# Nanobody mutations against LYR motif-containing protein 5A

A helical tyrosine stood out on the target, a fungal LYR motif-containing protein 5A from leotiomyceta: it both hydrogen-bonded to the starting nanobody's framework and lay against its CDR3 loop. All structures and binding effects described here were computed, and none is an experimental finding.

Target sequence: MSSSTSLRHQVIRIYKELLYLGREYPLGYDYFRPRLHKAFSSKANLTSETEIKKGIESAEYVKKEIEALYYLKRYRALKQRYSTPQ

Starting nanobody: EVQLVESGGGLVQPGRSLTLSCAASGFTIRDYIMGWYRQAPGKQRELVAAIVGDSINYADSVKGRFTISRDNAKNSIYLQMNSLRPEDTALYYCAAIDISRLEAYWGQGTQVTVSS

The predicted pose of the binder on its target:
Amino acid sequence: MSSSTSLRHQVIRIYKELLYLGREYPLGYDYFRPRLHKAFSSKANLTSETEIKKGIESAEYVKKEIEALYYLKRYRALKQRYSTPQ
Amino acid sequence: EVQLVESGGGLVQPGRSLTLSCAASGFTIRDYIMGWYRQAPGKQRELVAAIVGDSINYADSVKGRFTISRDNAKNSIYLQMNSLRPEDTALYYCAAIDISRLEAYWGQGTQVTVSS
Repeated sequence: MSSSTSLRHQVIRIYKELLYLGREYPLGYDYFRPRLHKAFSSKANLTSETEIKKGIESAEYVKKEIEALYYLKRYRALKQRYSTPQ
Repeated sequence: EVQLVESGGGLVQPGRSLTLSCAASGFTIRDYIMGWYRQAPGKQRELVAAIVGDSINYADSVKGRFTISRDNAKNSIYLQMNSLRPEDTALYYCAAIDISRLEAYWGQGTQVTVSS
């Protein structure tokens, strides 16, 4: 498996993961999805493996930060509904 | 070009208040997820407050004591910290998340120490 084939697989994976996370984005999916698409489309012309790897790392980092935001929202909702930790 | 600069940290006694400031340059904060994170020694970094659009969320441990606010004219966010406790001791970071570029920007942090 070549490096560029492996990198494309990673790009598709992180894109799909971010699309999934965007469904609960506080500003809405109609806000999130076009911006995510723009981010990936604007990077579609990168040919350097170094630049593609940086893009993947940056996307992974943003994913982690959105997950942190969702943890606050989910904990609040669970506390409201059940009044106990799960 | 993008910079986030935190200020307002310091050493304070329990029960006192501090206001942290985060000034942004190189981008307009209006369109970003903006947040305050903290990391205490030996612990993982945690999100304590976030603002995006009209949505404001707080960690349970600071709710009712901390208030995040945004001033678009000054391109800044703030964290008003009241009723400070020793467990609030941490390095506090300002962060901005840009979905359109898939980038996260961080400041260098400002230390808050709550101790007798």

Residues were numbered sequentially along each chain, without an antibody scheme. Each candidate was made from and compared with the parent, the best design at that point.

## p.Ile99Leu

Ile99, in the binder's CDR3, rested against target Tyr25, Phe32 and Arg35. Its isomer leucine made no appreciable difference to the calculation, and the parent stayed. Leu99 kept the aromatic contacts and lost Arg35, suggesting that an equally sized branched side chain could do much the same job.

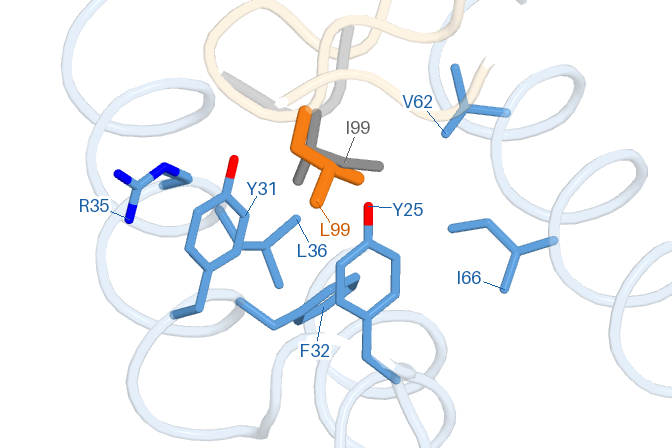
The p.Ile99Leu site, with the old side chain gray, the new one orange, and target residues including Tyr25, Phe32 and Arg35 blue. Throughout, dashed lines are the polar contacts of just the one model drawn; a bond that most other predictions lack is treated as absent in the text.

## p.Ile99Phe

Phenylalanine replaced the same isoleucine beside target Tyr25, Phe32 and Arg35. The calculation disfavored this candidate. It could not be placed reliably on the target, so poor accommodation of the rigid ring was only a guess.

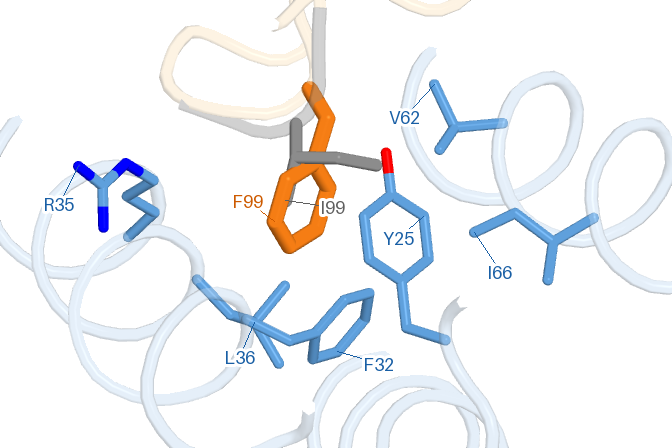
Mutation p.Ile99Phe beside target Tyr25, Phe32 and Arg35.

## p.Ala104Ser

CDR3 Ala104, which lay against target Tyr61, became serine. The mutation was expected to help, and this candidate became the parent. Ser104 hydrogen-bonded to target Glu65, while binder Arg101 gained a backbone hydrogen bond to target Lys43. A hydroxyl probably suited the nearby carboxylate because it offered a donor with little added bulk.

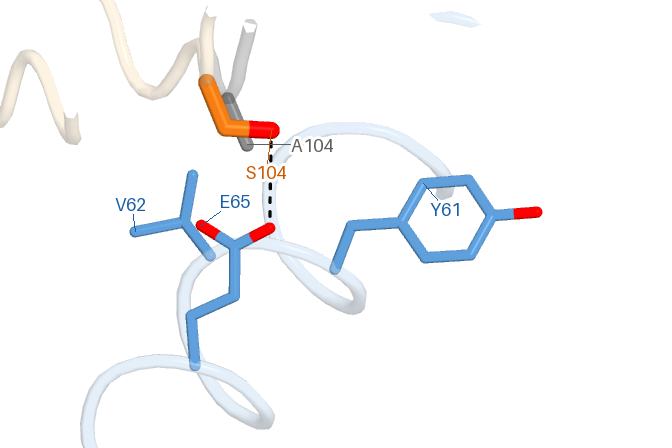
Mutation p.Ala104Ser with target Tyr61, Val62 and Glu65.

## p.Val52Ile

In CDR2, Val52 met the target's loop residues Pro26 and Leu27. Lengthening it to isoleucine was expected to hurt, so valine stayed. Ile52 kept both contacts and also reached target Tyr25 and Leu69, a gain that did not explain the result.

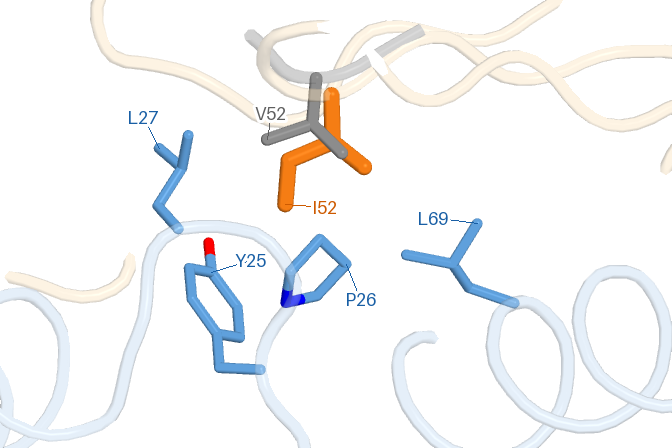
Mutation p.Val52Ile near target Tyr25, Pro26, Leu27 and Leu69.

## p.Ile99Met

Methionine took the place of binder Ile99 against target Tyr25, Phe32 and Arg35. It was disfavored by the calculation and dropped. Met99 traded Arg35 for target Leu36, and the backbone hydrogen bond between binder Ser100 and target Ala39 disappeared. The longer, unbranched chain may have shifted the loop.

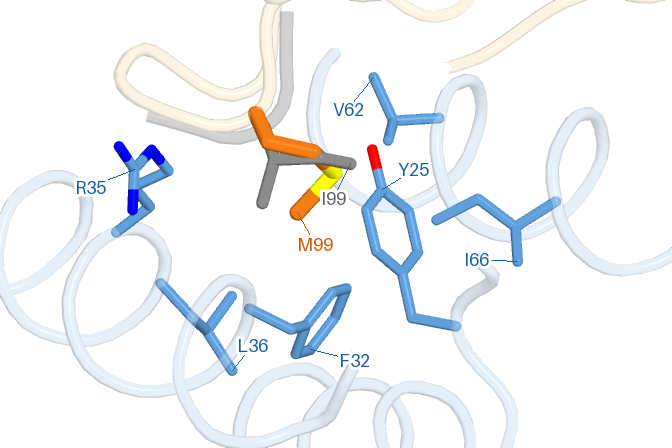
Mutation p.Ile99Met among target Tyr25, Phe32, Arg35 and Leu36.

## p.Ile99Trp

This candidate put tryptophan where binder Ile99 touched target Tyr25, Phe32 and Arg35. The calculation strongly disfavored it. No trustworthy binding geometry emerged, leaving no contacts to inspect, though the indole was plausibly too large for the space.

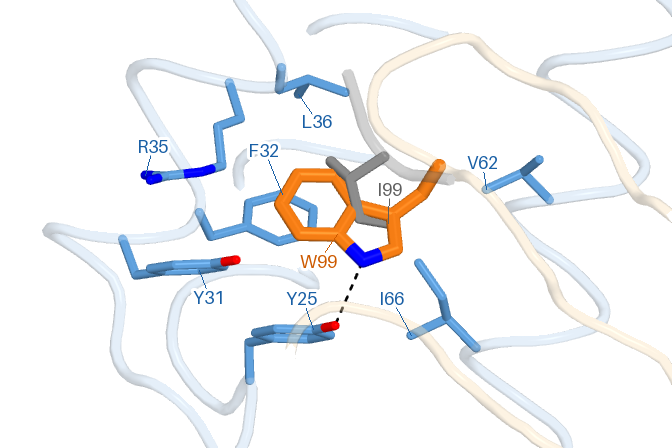
Mutation p.Ile99Trp with target Tyr25, Tyr31, Phe32 and Arg35.

## p.Glu103Gln

CDR3 Glu103 only grazed target Ser58 and Val62. Neutralizing it to glutamine was expected neither to help nor to hurt, and the parent was kept. Gln103 remained just as peripheral, so the charge probably mattered little here.

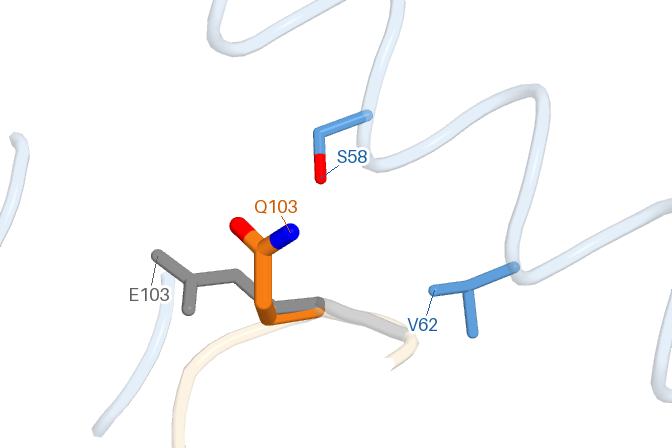
Mutation p.Glu103Gln near target Ser58 and Val62.

## p.Asn57Ala

CDR2 Asn57, in contact with target Leu72 and Lys73, was trimmed to alanine. The prediction hardly moved, and asparagine stayed. Ala57 held only Leu72, while binder Ser55 came against target Pro26. The Lys73 contact seemed either dispensable or offset by that gain.

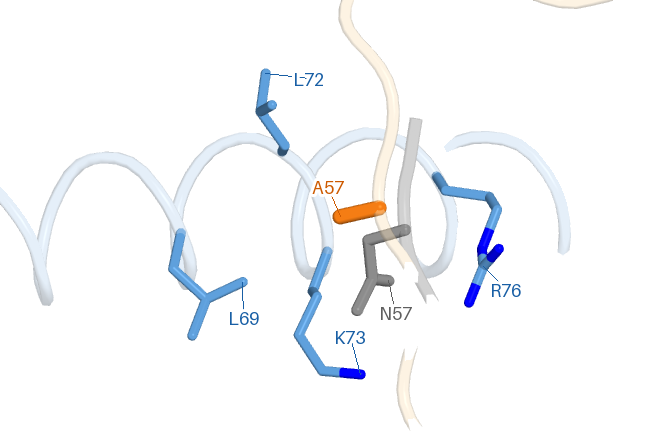
Mutation p.Asn57Ala beside target Leu72 and Lys73.

## p.Tyr58Val

Valine replaced CDR2 Tyr58, which made only glancing contact with target Leu72. The mutation was expected to hurt and was set aside. Val58 brushed target Leu72 and Arg76, which offered no explanation. The tyrosine may instead have supported the nanobody's own structure.

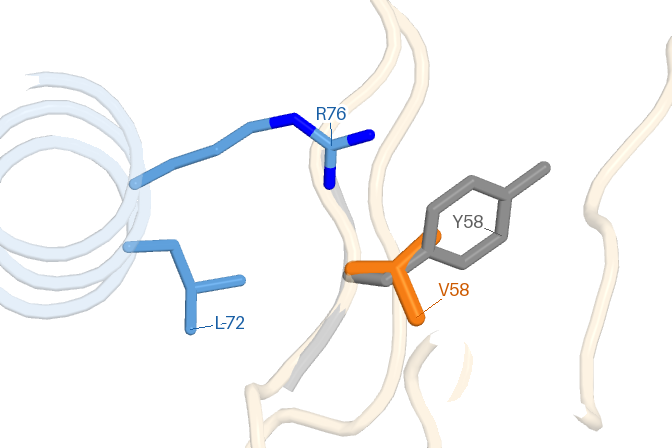
Mutation p.Tyr58Val near target Leu72 and Arg76.

## p.Ile97Leu

CDR3 Ile97 sat on target Val62 and Glu65. Leucine came out about level in the calculation and was not adopted. Leu97 added target Ile66, and binder Ile33 reached target Pro26. However, binder Arg101 lost its bond to target Lys43, and binder Leu102 left target Leu18. These gains and losses may have cancelled.

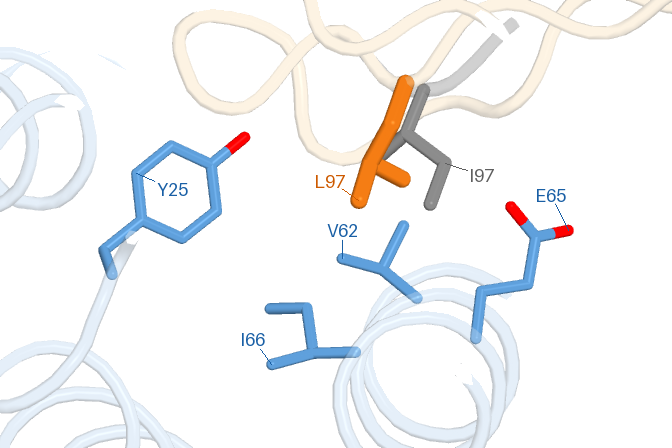
Mutation p.Ile97Leu with target Val62, Glu65 and Ile66.

## p.Ser104Arg

Binder Ser104, the hydrogen-bond partner of target Glu65, became arginine. This was expected to hurt considerably, so serine was retained. Arg104 formed a salt bridge with Glu65 and leaned on target Tyr61, while binder Ser55 and Asn57 picked up target Pro26 and Leu69, respectively. Those contacts did not account for the decline. Confining a long, charged side chain may have cost more than the salt bridge returned.

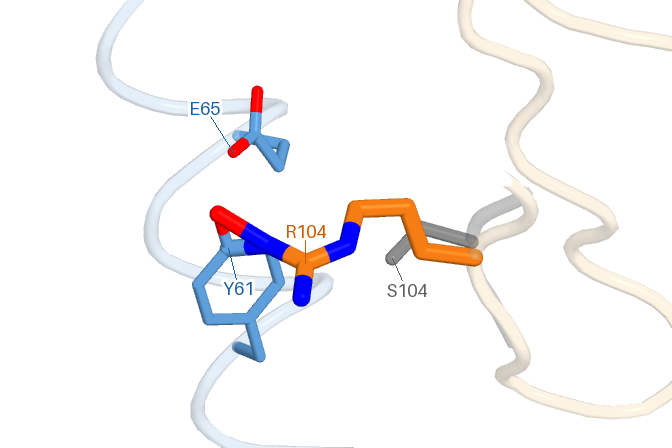
Mutation p.Ser104Arg beside target Tyr61 and Glu65.

## p.Ile99Val

Valine shortened binder Ile99 by one carbon where it met target Tyr25, Phe32 and Arg35. The candidate was heavily disfavored by the calculation. Val99 kept those partners and binder Asn57 gained target Leu69, but binder Ser100 lost its backbone bond to target Ala39, and binder Leu102 lost target Val62. The loop perhaps moved to seat the shorter side chain, at its neighbors' expense.

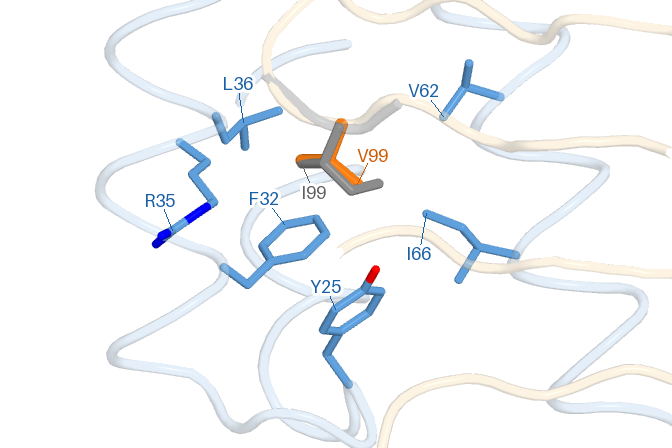
Mutation p.Ile99Val among target Tyr25, Phe32, Arg35 and Val62.

## p.Ile33Phe

In the parent, CDR1 Ile33 touched target Tyr25 and Leu69. The calculation strongly favored phenylalanine here, and this candidate, still carrying Ser104, became the parent. Phe33 kept only Leu69, while binder Ser55 gained target Pro26. The flat ring may have covered the leucine more effectively, although the contacts alone did not explain so large an effect.

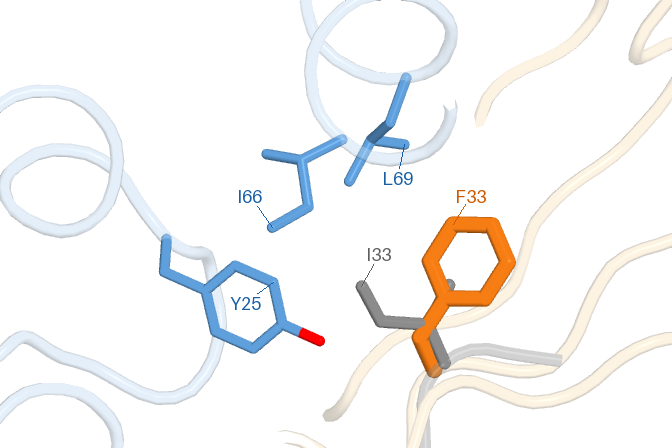
Mutation p.Ile33Phe with target Tyr25, Ile66 and Leu69.

## p.Leu102His

CDR3 Leu102 nestled among target Leu18, Leu36, Ala39, Phe40, Ala59 and Val62, with a backbone hydrogen bond to Ser58. Histidine was expected to hurt badly and was discarded. His102 touched Ala39, Phe40, Ser58 and Ala59 but lost the remaining contacts and the hydrogen bond. Binder Ile99 also came away from target Tyr25. A polar imidazole was probably a poor match for this hydrophobic pocket.

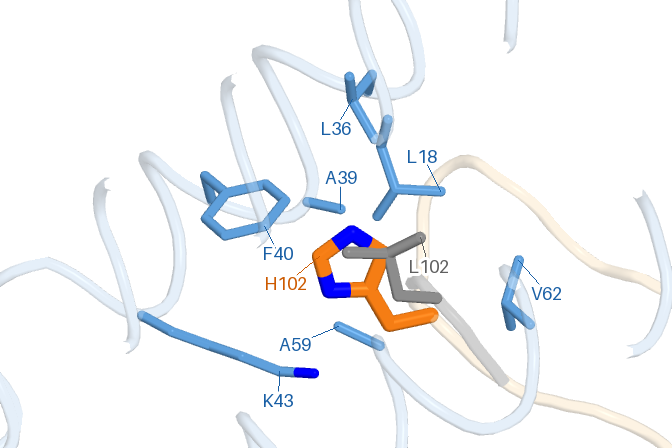
Mutation p.Leu102His among target Leu18, Leu36, Ala39, Phe40, Ala59 and Val62.

## p.Ile97Trp

Tryptophan replaced binder Ile97 over target Val62 and Glu65. The calculation disfavored it by a wide margin. Trp97 left Val62 and spread across target Tyr25, Glu65, Ile66 and Leu69. Glu65 now hydrogen-bonded to binder Tyr37 instead of Ser104, and binder Leu47 lost target Ala68. The bulky ring seemingly disturbed how the nanobody sat on this helix.

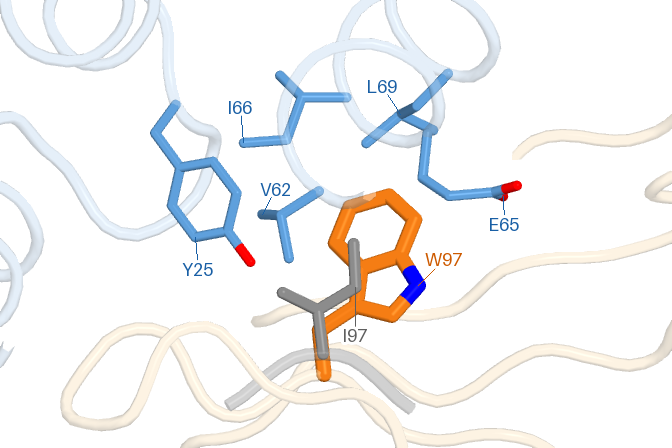
Mutation p.Ile97Trp with target Tyr25, Val62, Glu65, Ile66 and Leu69.

## p.Ile99Ala

Binder Ile99, which in this parent contacted target Tyr25, Phe32, Arg35 and Leu36, was cut back to alanine. This was expected to hurt greatly, and the parent stood. Ala99 merely skimmed target Arg35, Leu36 and Ala39. Binder Ser100 lost Arg35, although binder Asp31 settled against target Tyr31. A methyl group likely left the hydrophobic space underfilled.

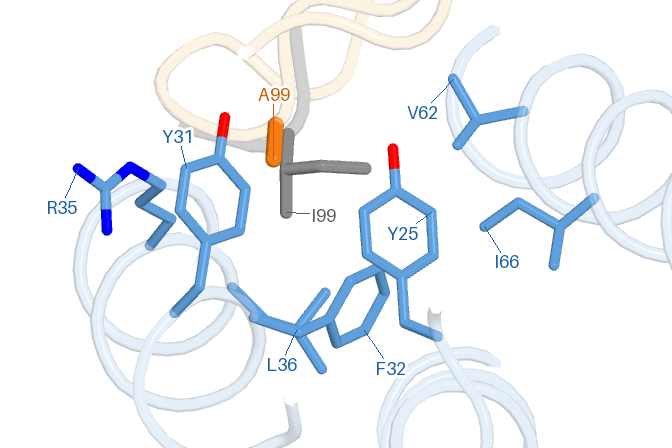
Mutation p.Ile99Ala beside target Tyr25, Phe32, Arg35 and Leu36.

## The resulting design: p.Ile33Phe/p.Ala104Ser

The best design overall carried p.Ile33Phe/p.Ala104Ser. The calculation strongly favored it over the starting nanobody, and its interface was predicted with confidence.

Final nanobody: EVQLVESGGGLVQPGRSLTLSCAASGFTIRDYFMGWYRQAPGKQRELVAAIVGDSINYADSVKGRFTISRDNAKNSIYLQMNSLRPEDTALYYCAAIDISRLESYWGQGTQVTVSS

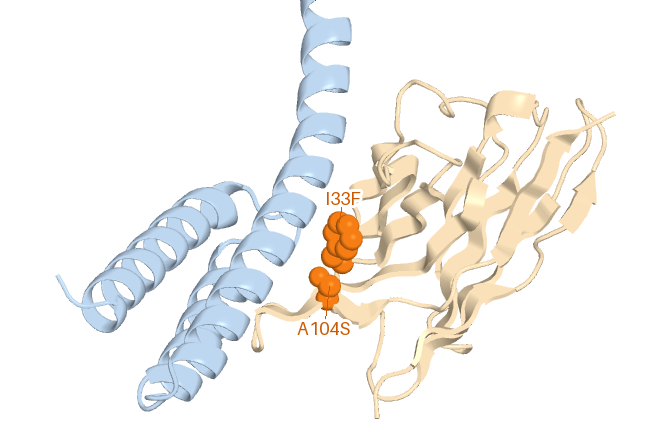
The whole final complex, with the target pale blue, the binder pale orange, and the p.Ile33Phe/p.Ala104Ser side chains as orange spheres.

## What the predictions favored against this target

The predictions favored medium-sized, branched aliphatic side chains where CDR3 met the target's hydrophobic helical surface. Binder Leu102 filled the pocket around target Leu36 and Phe40. Isoleucine or leucine suited both binder position 99, against target Tyr25 and Phe32, and position 97, over target Val62. Beside this core, the calculation preferred a small hydrogen-bond donor, serine, at binder position 104 facing target Glu65, and phenylalanine at position 33 against target Leu69.

The framework also contributed, though its residues were never varied. Binder Arg45 and Trp106 engaged target Tyr61, binder Leu47 covered target Ala68, Leu69 and Leu72, and binder Asp60 formed a salt bridge with target Lys79.

On the binder, the predictions tolerated glutamine at 103 and alanine at 57. They argued against smaller, unbranched or aromatic residues at 99, tryptophan at 97, histidine at 102, arginine at 104, isoleucine at 52 and valine at 58. Matching side-chain size and polarity to each site appeared to matter more than touching additional target residues.